Substitutions in a minibinder against Methanococcoides burtonii MsrA

The target was the peptide methionine sulfoxide reductase MsrA from Methanococcoides burtonii, an enzyme that repairs oxidized methionine.

Target sequence: MERATFAAGCFWGVEAAFSKVEGVISTKVGYTGGTLKDPTYKDVSTGSTGHAESIDIIFDESVITYGELLEVLWNTHDPTTKDSQGPDHGSQYRSAIFYHDDAQREAALRSREQLERSGKYDSTIKTEIVKASEFSPAEDYHQKYFQKLQFKR

Starting binder, 91 residues: GLAALARFAEFNELLAEIRALVEGVVDEDERHRLRDALYFFEIFGRNTPSDSKRFREVMELALDFREFIEDLIRESREENDRDARGDRLHQ

A model of the two together, with the target as the first chain:
């Protein structure tokens, strides 16, 4: 069991993208990368806390590699914009990889460089690669948002 | 192939339907969050081969999302209709 933490804009869709991936054991959406303790969605929405909307993932490394999780990440968002994602502007919507060890840091750097060299985007990849810090879970309303829609039927 | 192109076209038609529905949601905060969710589908669809298992899974999720928004709009209209009929009783 390993842990991965990413930010890629609005975390509802990001969680949906990861939650059905074979080898992903659990997901939790929340806030990380800033300094305010026990932040709420409203606090983070100001854009002034330094927190990013993020997903915390527990995965089975024997089933899916961290590199494969990074490929899923790149499919969830546009990583070429700074402090924004689509219609959302503010540092809380930034693209970021929060690594938990040196192996993850190295894999993230290689994956970003490979994406940069692929020619998929005309602009440079703006994704931050930084050491993971405290992860603050978001309110229950935000957890598994799309999964909950499927169960309402 | 042609089948993959047809699936991608179907997905884009679905997203256009969802976009129209989202813009009909009255609550501004809810509409904003639904726009964010729609943007995810647009990006994921562009980045995922339309003949893949993952694309089919995302298509199903988008269909559930459309139905959810349809229900939101219907429930909002029904609530407004009930309020209008019973407005003087709830003063």
């Amino acid at each position: 069991m390993e842990r991965a933490t990413f930010a890629a804009g609005c975390f509802w869709g990001v969680e949906a993208a990861f939650s059905k991936v074979e080898g992903v054991i659990s997901t939790k959406v929340g806030y990380t990368g800033g300094t305010l303790k026990d932040p709420t969605y409203k606090d983070v929405s100001t854009g002034s806390t330094g927190h990013a909307e993020s997903i915390d993932i527990i995965f089975d490394e024997s089933v899916i590699t961290y590199g494969e999780l990074l490929e899923v990440l790149w499919n969830t968002h546009d990583p070429t914009t700074k402090d924004s994602q689509g219609p959302d502007h503010g540092s809380q919507y930034r693209s970021a990889i929060f690594y938990h060890d040196d192996a993850q840091r190295e894999a993230a750097l290689r994956s970003r460089e490979q994406l940069e060299r692929s020619g998929k985007y005309d602009s440079t990849i703006k994704t931050e690669i930084v050491k993971a810090s405290e992860f603050s879970p978001a309110e229950d309303y935000h957890q598994k948002y799309f999964q909950k829609l499927q169960f309402k039927r | 192939g042609l089948a993959a192109l047809a699936r991608f076209a179907e997905f884009n038609e679905l997203l256009a339907e969802i976009r129209a529905l989202v813009e009909g949601v009255v609550d501004e905060d809810e509409r904003h969050r639904l726009r964010d969710a729609l943007y995810f589908f647009e990006i994921f669809g562009r980045n995922t081969p339309s003949d893949s298992k993952r694309f089919r899974e995302v298509m199903e999720l988008a269909l559930d999302f459309r139905e959810f928004i349809e229900d939101l709009i219907r429930e909002s209209r029904e609530e407004n209709d009930r309020d209008a009929r019973g407005d003087r009783l709830h003063q």

The site combined exposed hydrophobic side chains, including the target's W12, A17, F146 and L149, with a more polar stretch around N75 and H77 and a loop running from Q85 to D88. The binder met it with helices 2 and 3. All structures and outcomes were computed, and none was checked by experiment.

Trial 1. F44Y added a hydroxyl to a helix 2 phenylalanine that lay against the target's A17. Predicted affinity rose, and the variant became the running best. The tyrosine kept A17 and also reached the target's N75 and T76, so its polar tip probably suited this boundary between nonpolar and polar surface.

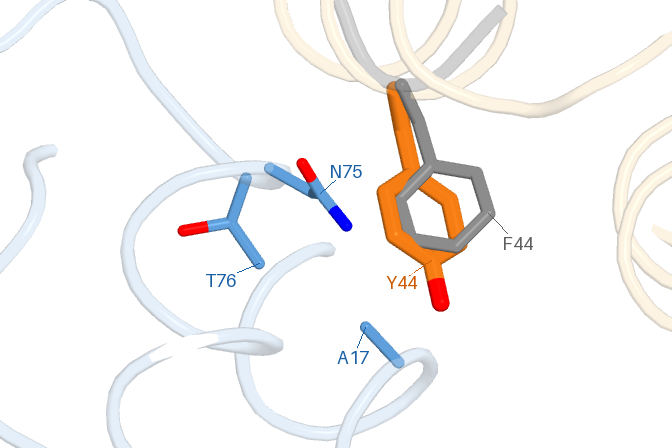
F44Y beside target A17, N75 and T76, with the old side chain gray, the new one orange and target residues blue. Throughout, dashed lines are the polar contacts of just the one model drawn; only those that persist from model to model count as bonds in the text.

Trial 2. D36E/A37R/L61Y enlarged three side chains. On helix 2, D36 had touched the target's C10 and D88, while A37 and helix 3's L61 both met target F146. Computed binding went down sharply, and the set was dropped. The variant could not be placed reliably on the target, so its contacts were unknown. Crowding was a plausible cause, but no single substitution could be blamed.

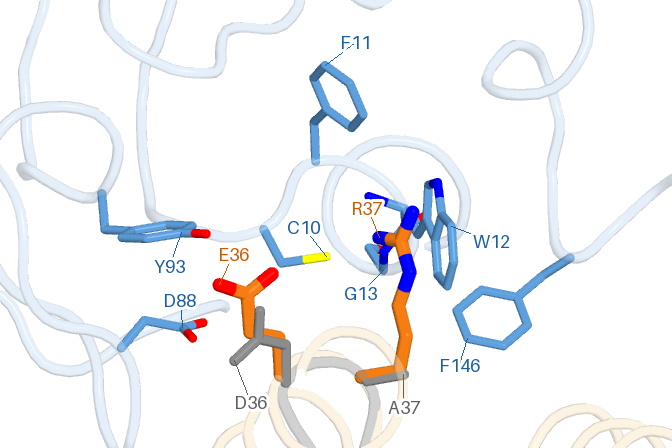
D36E and A37R laid onto the earlier design's pose, near target C10, W12, D88 and F146.

Trial 3. I43V trimmed a helix 2 residue resting on the target's H77. The design ranked about the same, and isoleucine stayed. Valine still reached H77, suggesting that the extra carbon contributed little.

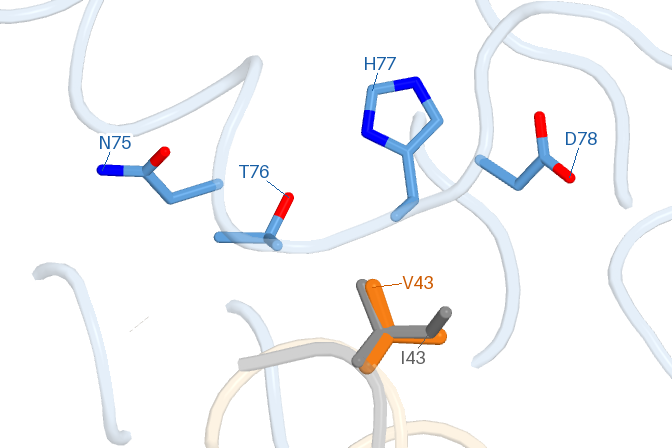
I43V with target N75, T76, H77 and D78.

Trial 4. N47R replaced a helix 2 asparagine that hydrogen-bonded to the target's K120 and the backbone of N75. Predicted affinity fell, so N47 was retained. Arginine still touched N75 and found hydrogen bonds to target Y121 and the backbones of W74 and H77, but it put a positive charge near K120. That repulsion and the loss of the original bonds may have outweighed the new ones.

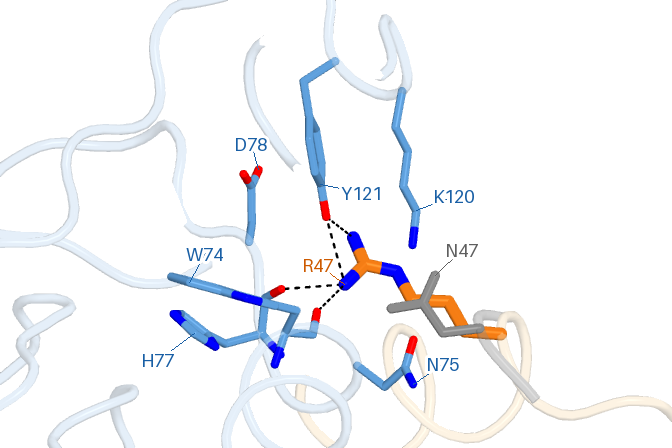
N47R among target W74, N75, H77, K120 and Y121.

Trial 5. F65Y put a hydroxyl on a helix 3 ring that leaned on the target's F146. The variant ranked worse and was set aside. Tyrosine touched F146 too, so the contacts did not explain the result. Its hydroxyl may have been partly shielded from water without gaining a partner.

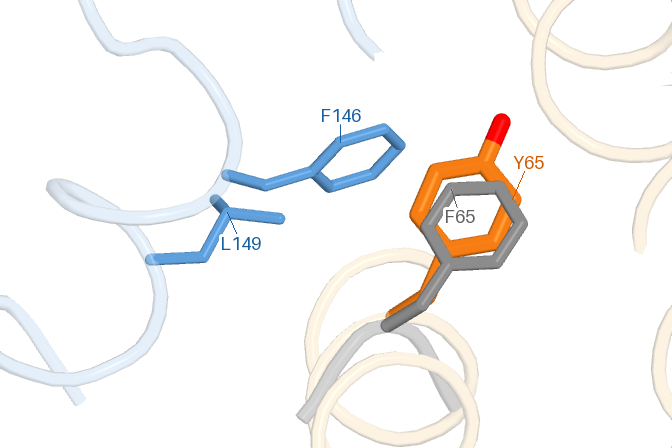
F65Y next to target F146 and L149.

Trial 6. L61F exchanged the helix 3 leucine on target F146 for an aromatic residue. Computed binding went down, and leucine was kept. The ring touched the target's A16, K20 and Q150 as well as F146, while binder D36 stopped packing against target D88. The broader contact perhaps came with a less comfortable fit between the helices and the site.

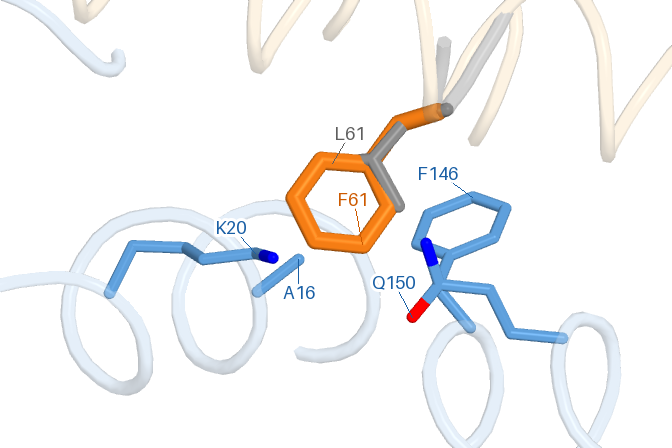
L61F with target A16, K20, F146 and Q150.

Trial 7. F40M placed a flexible chain on helix 2 where phenylalanine had covered the target's G13, A17 and T76. Predicted affinity held steady, leaving the running best as it was. Methionine covered the same patch. Elsewhere, binder E30 gained contact with target W12 and a hydrogen bond to Y145, and binder R33 reached C10. Binder Y39 lost its hydrogen bond to target Q85, and binder F41 left F146. These shifts may have cancelled out.

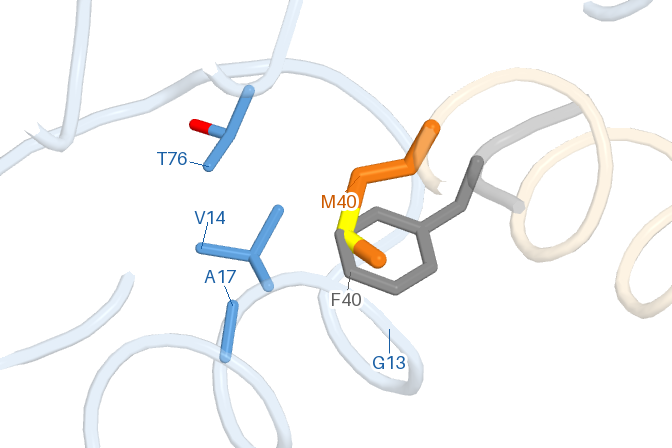
F40M over target G13, V14, A17 and T76.

Trial 8. L34F/D36A/F41L altered three helix 2 positions. L34 had no consistent target contact, D36 lay against the target's C10 and the similarly charged D88, and F41 touched target F146. Predicted affinity rose greatly, making this the running best. F34 now met the target's W12, A36 kept C10 without placing an acid beside D88, and L41 kept F146. Binder R35 and F65 also gained contacts with target P87 and L149, respectively. Relief of charge repulsion and new aromatic packing were both likely contributors, though their effects were not separated.

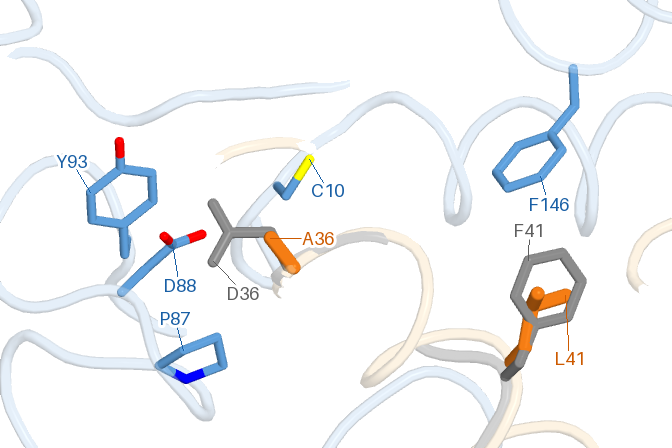
D36A and F41L near target C10, P87, D88 and F146.

Trial 9. Y39F removed the hydroxyl from a helix 2 tyrosine that lay along the target's Q85, G86 and P87 and hydrogen-bonded to Q85. Computed binding was essentially unchanged, and Y39 stayed. The ring still covered the loop without that bond, although binder L41 lost touch with target F146. Ring packing apparently mattered more here than the hydroxyl.

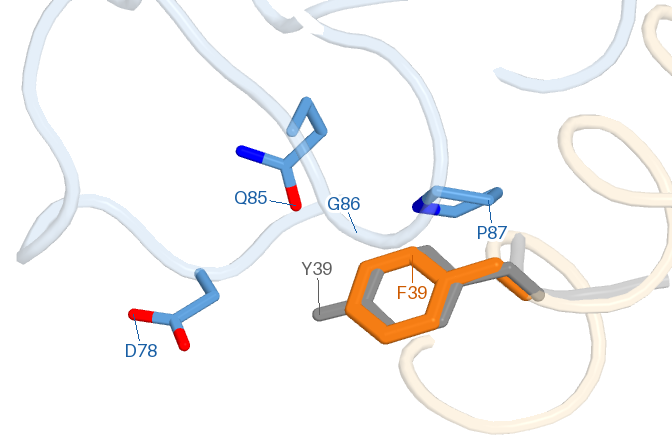
Y39F alongside target Q85, G86 and P87.

Trial 10. F65L shrank the helix 3 residue that now touched both F146 and L149 of the target. The variant ranked about level with the running best and was not adopted. Leucine held only L149, which suggested that a nonpolar side chain could serve here without being aromatic.

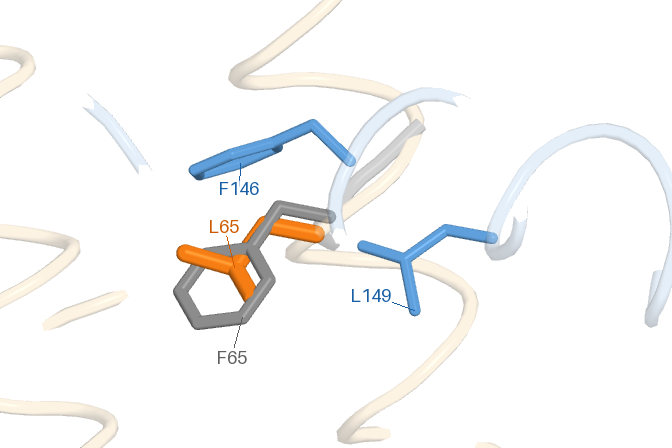
F65L next to target F146 and L149.

Trial 11. E57D/F68H changed two helix 3 residues, of which E57 had touched the target's K20, and F68 its L149 and K152. Computed binding went up, and the pair joined the running best. D57 stayed on K20, while H68 kept L149 and hydrogen-bonded to target Y145 and K152. Binder F65 lost its contact with L149. Histidine's ability to both pack and hydrogen-bond offered a likely explanation, but neither substitution was tested alone.

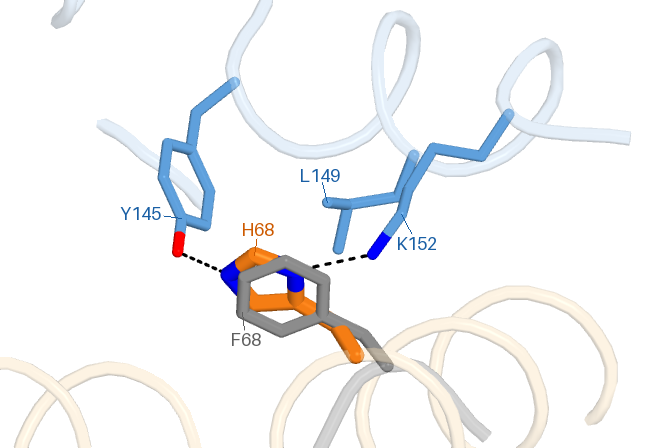
F68H with target Y145, L149 and K152.

Trial 12. F65Y was tried in this newer background, where F65 rested on target F146. Predicted affinity fell, and phenylalanine remained. Y65 preserved the F146 contact, while binder D57 lost target K20. As in trial 5, the hydroxyl found no hydrogen bond to the target. Since leucine had been tolerated, added polarity or length seemed the likely cost.

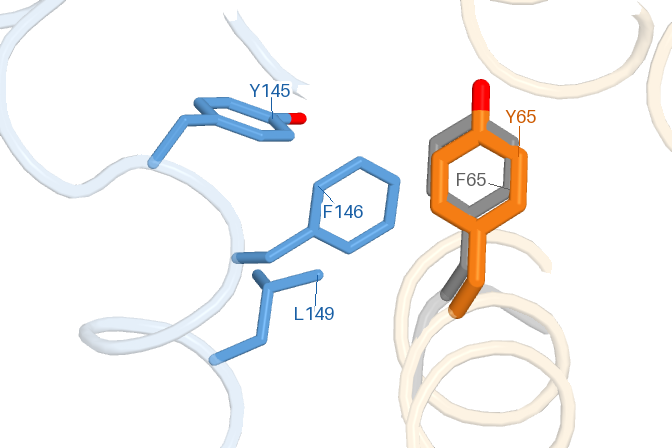
F65Y near target Y145, F146 and L149.

Trial 13. H90L replaced a loop residue near the binder's C-terminus that had no lasting contact with the target. The ranking hardly moved, and the substitution was left out. Leucine made no stable contact either, consistent with a position outside the interface.

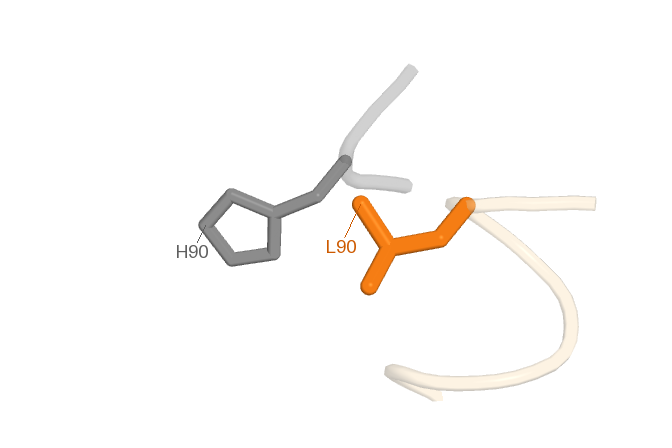
H90L, with no target residue close enough to draw.

Trial 14. I43V was repeated on the current running best, in which I43 still sat against target H77. Computed binding stayed about level, so I43 was kept. Valine again preserved the contact, and either branched side chain appeared adequate.

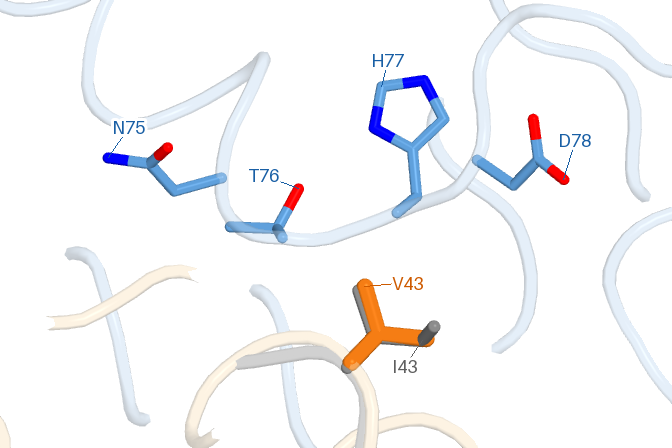
I43V beside target N75, T76, H77 and D78.

Trial 15. R33F/A37F/R54H introduced two phenylalanines on helix 2 and a histidine on helix 3. R33 had lain against the target's C10, W12 and Y41, with a hydrogen bond to Y41 and a salt bridge to E53. A37 had touched target F146, and R54 had only grazed V72 and N75. The design ranked far worse and was discarded. F33 met target W12, Y41 and H142 but lacked arginine's polar bonds, F37 met W12 and G13 instead of F146, and H54 had no persistent partner. The binder also lost R35's contact with target P87, Y44's with T76, and E67's salt bridge to R153. Losing the R33 network or crowding position 37 could each have contributed.

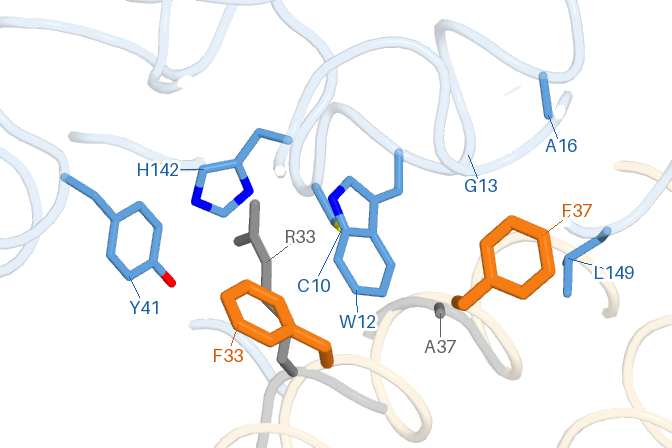
R33F and A37F among target C10, W12, G13, Y41 and H142.

Trial 16. L89R put a charge at the end of helix 3, where leucine had no regular target contact. Predicted affinity was little changed, and the running best stood. Arginine found no steady partner either, and binder D57's contact with target K20 lapsed at no evident cost.

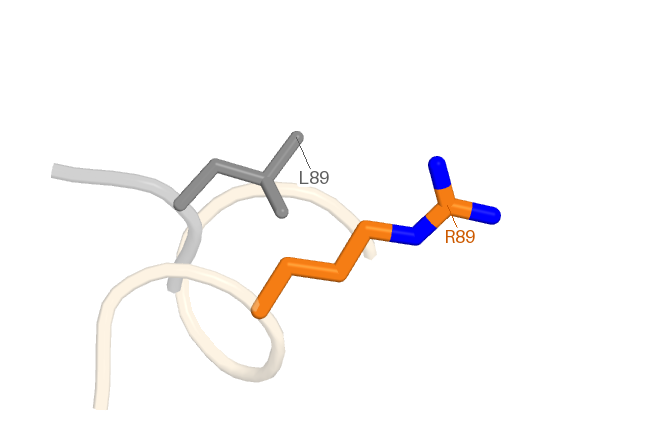
L89R, with no target residue near enough to be shown.

The best design overall came from trial 11 and carried L34F/D36A/F41L/F44Y/E57D/F68H. It ranked far better than the start, and its interface was predicted with confidence.

Final sequence: GLAALARFAEFNELLAEIRALVEGVVDEDERHRFRAALYFLEIYGRNTPSDSKRFRDVMELALDFREHIEDLIRESREENDRDARGDRLHQ

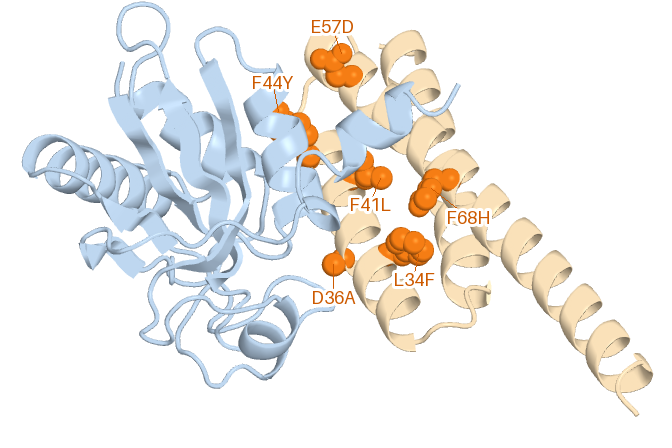
The whole final complex, with the target pale blue, the binder pale orange and side chains that differ from the start as orange spheres.

The predictions favored a binder with a hydrophobic center and well-matched polar edges. On helix 2, that meant rings at 34 and 39 against the target's W12 and Q85–P87 loop, phenylalanine or methionine at 40, isoleucine or valine at 43, and tyrosine at 44 reaching target N75 and T76. On helix 3, it meant leucine at 61 and phenylalanine or leucine at 65, near target F146 and L149. Polar links ran from binder R33 to target Y41 and E53, from N47 to N75 and K120, from E67 to R153, and from H68 to Y145 and K152. The best design also had small, neutral alanines at 36 and 37, although the evidence for positions 33, 34, 36, 37 and 68 came only from combined substitutions. The predictions disfavored arginine at 47 beside target K120, phenylalanine at 61 and tyrosine at 65. Less certainly, they argued against an acid at 36 beside target D88, bulk at 37 and the loss of arginine at 33.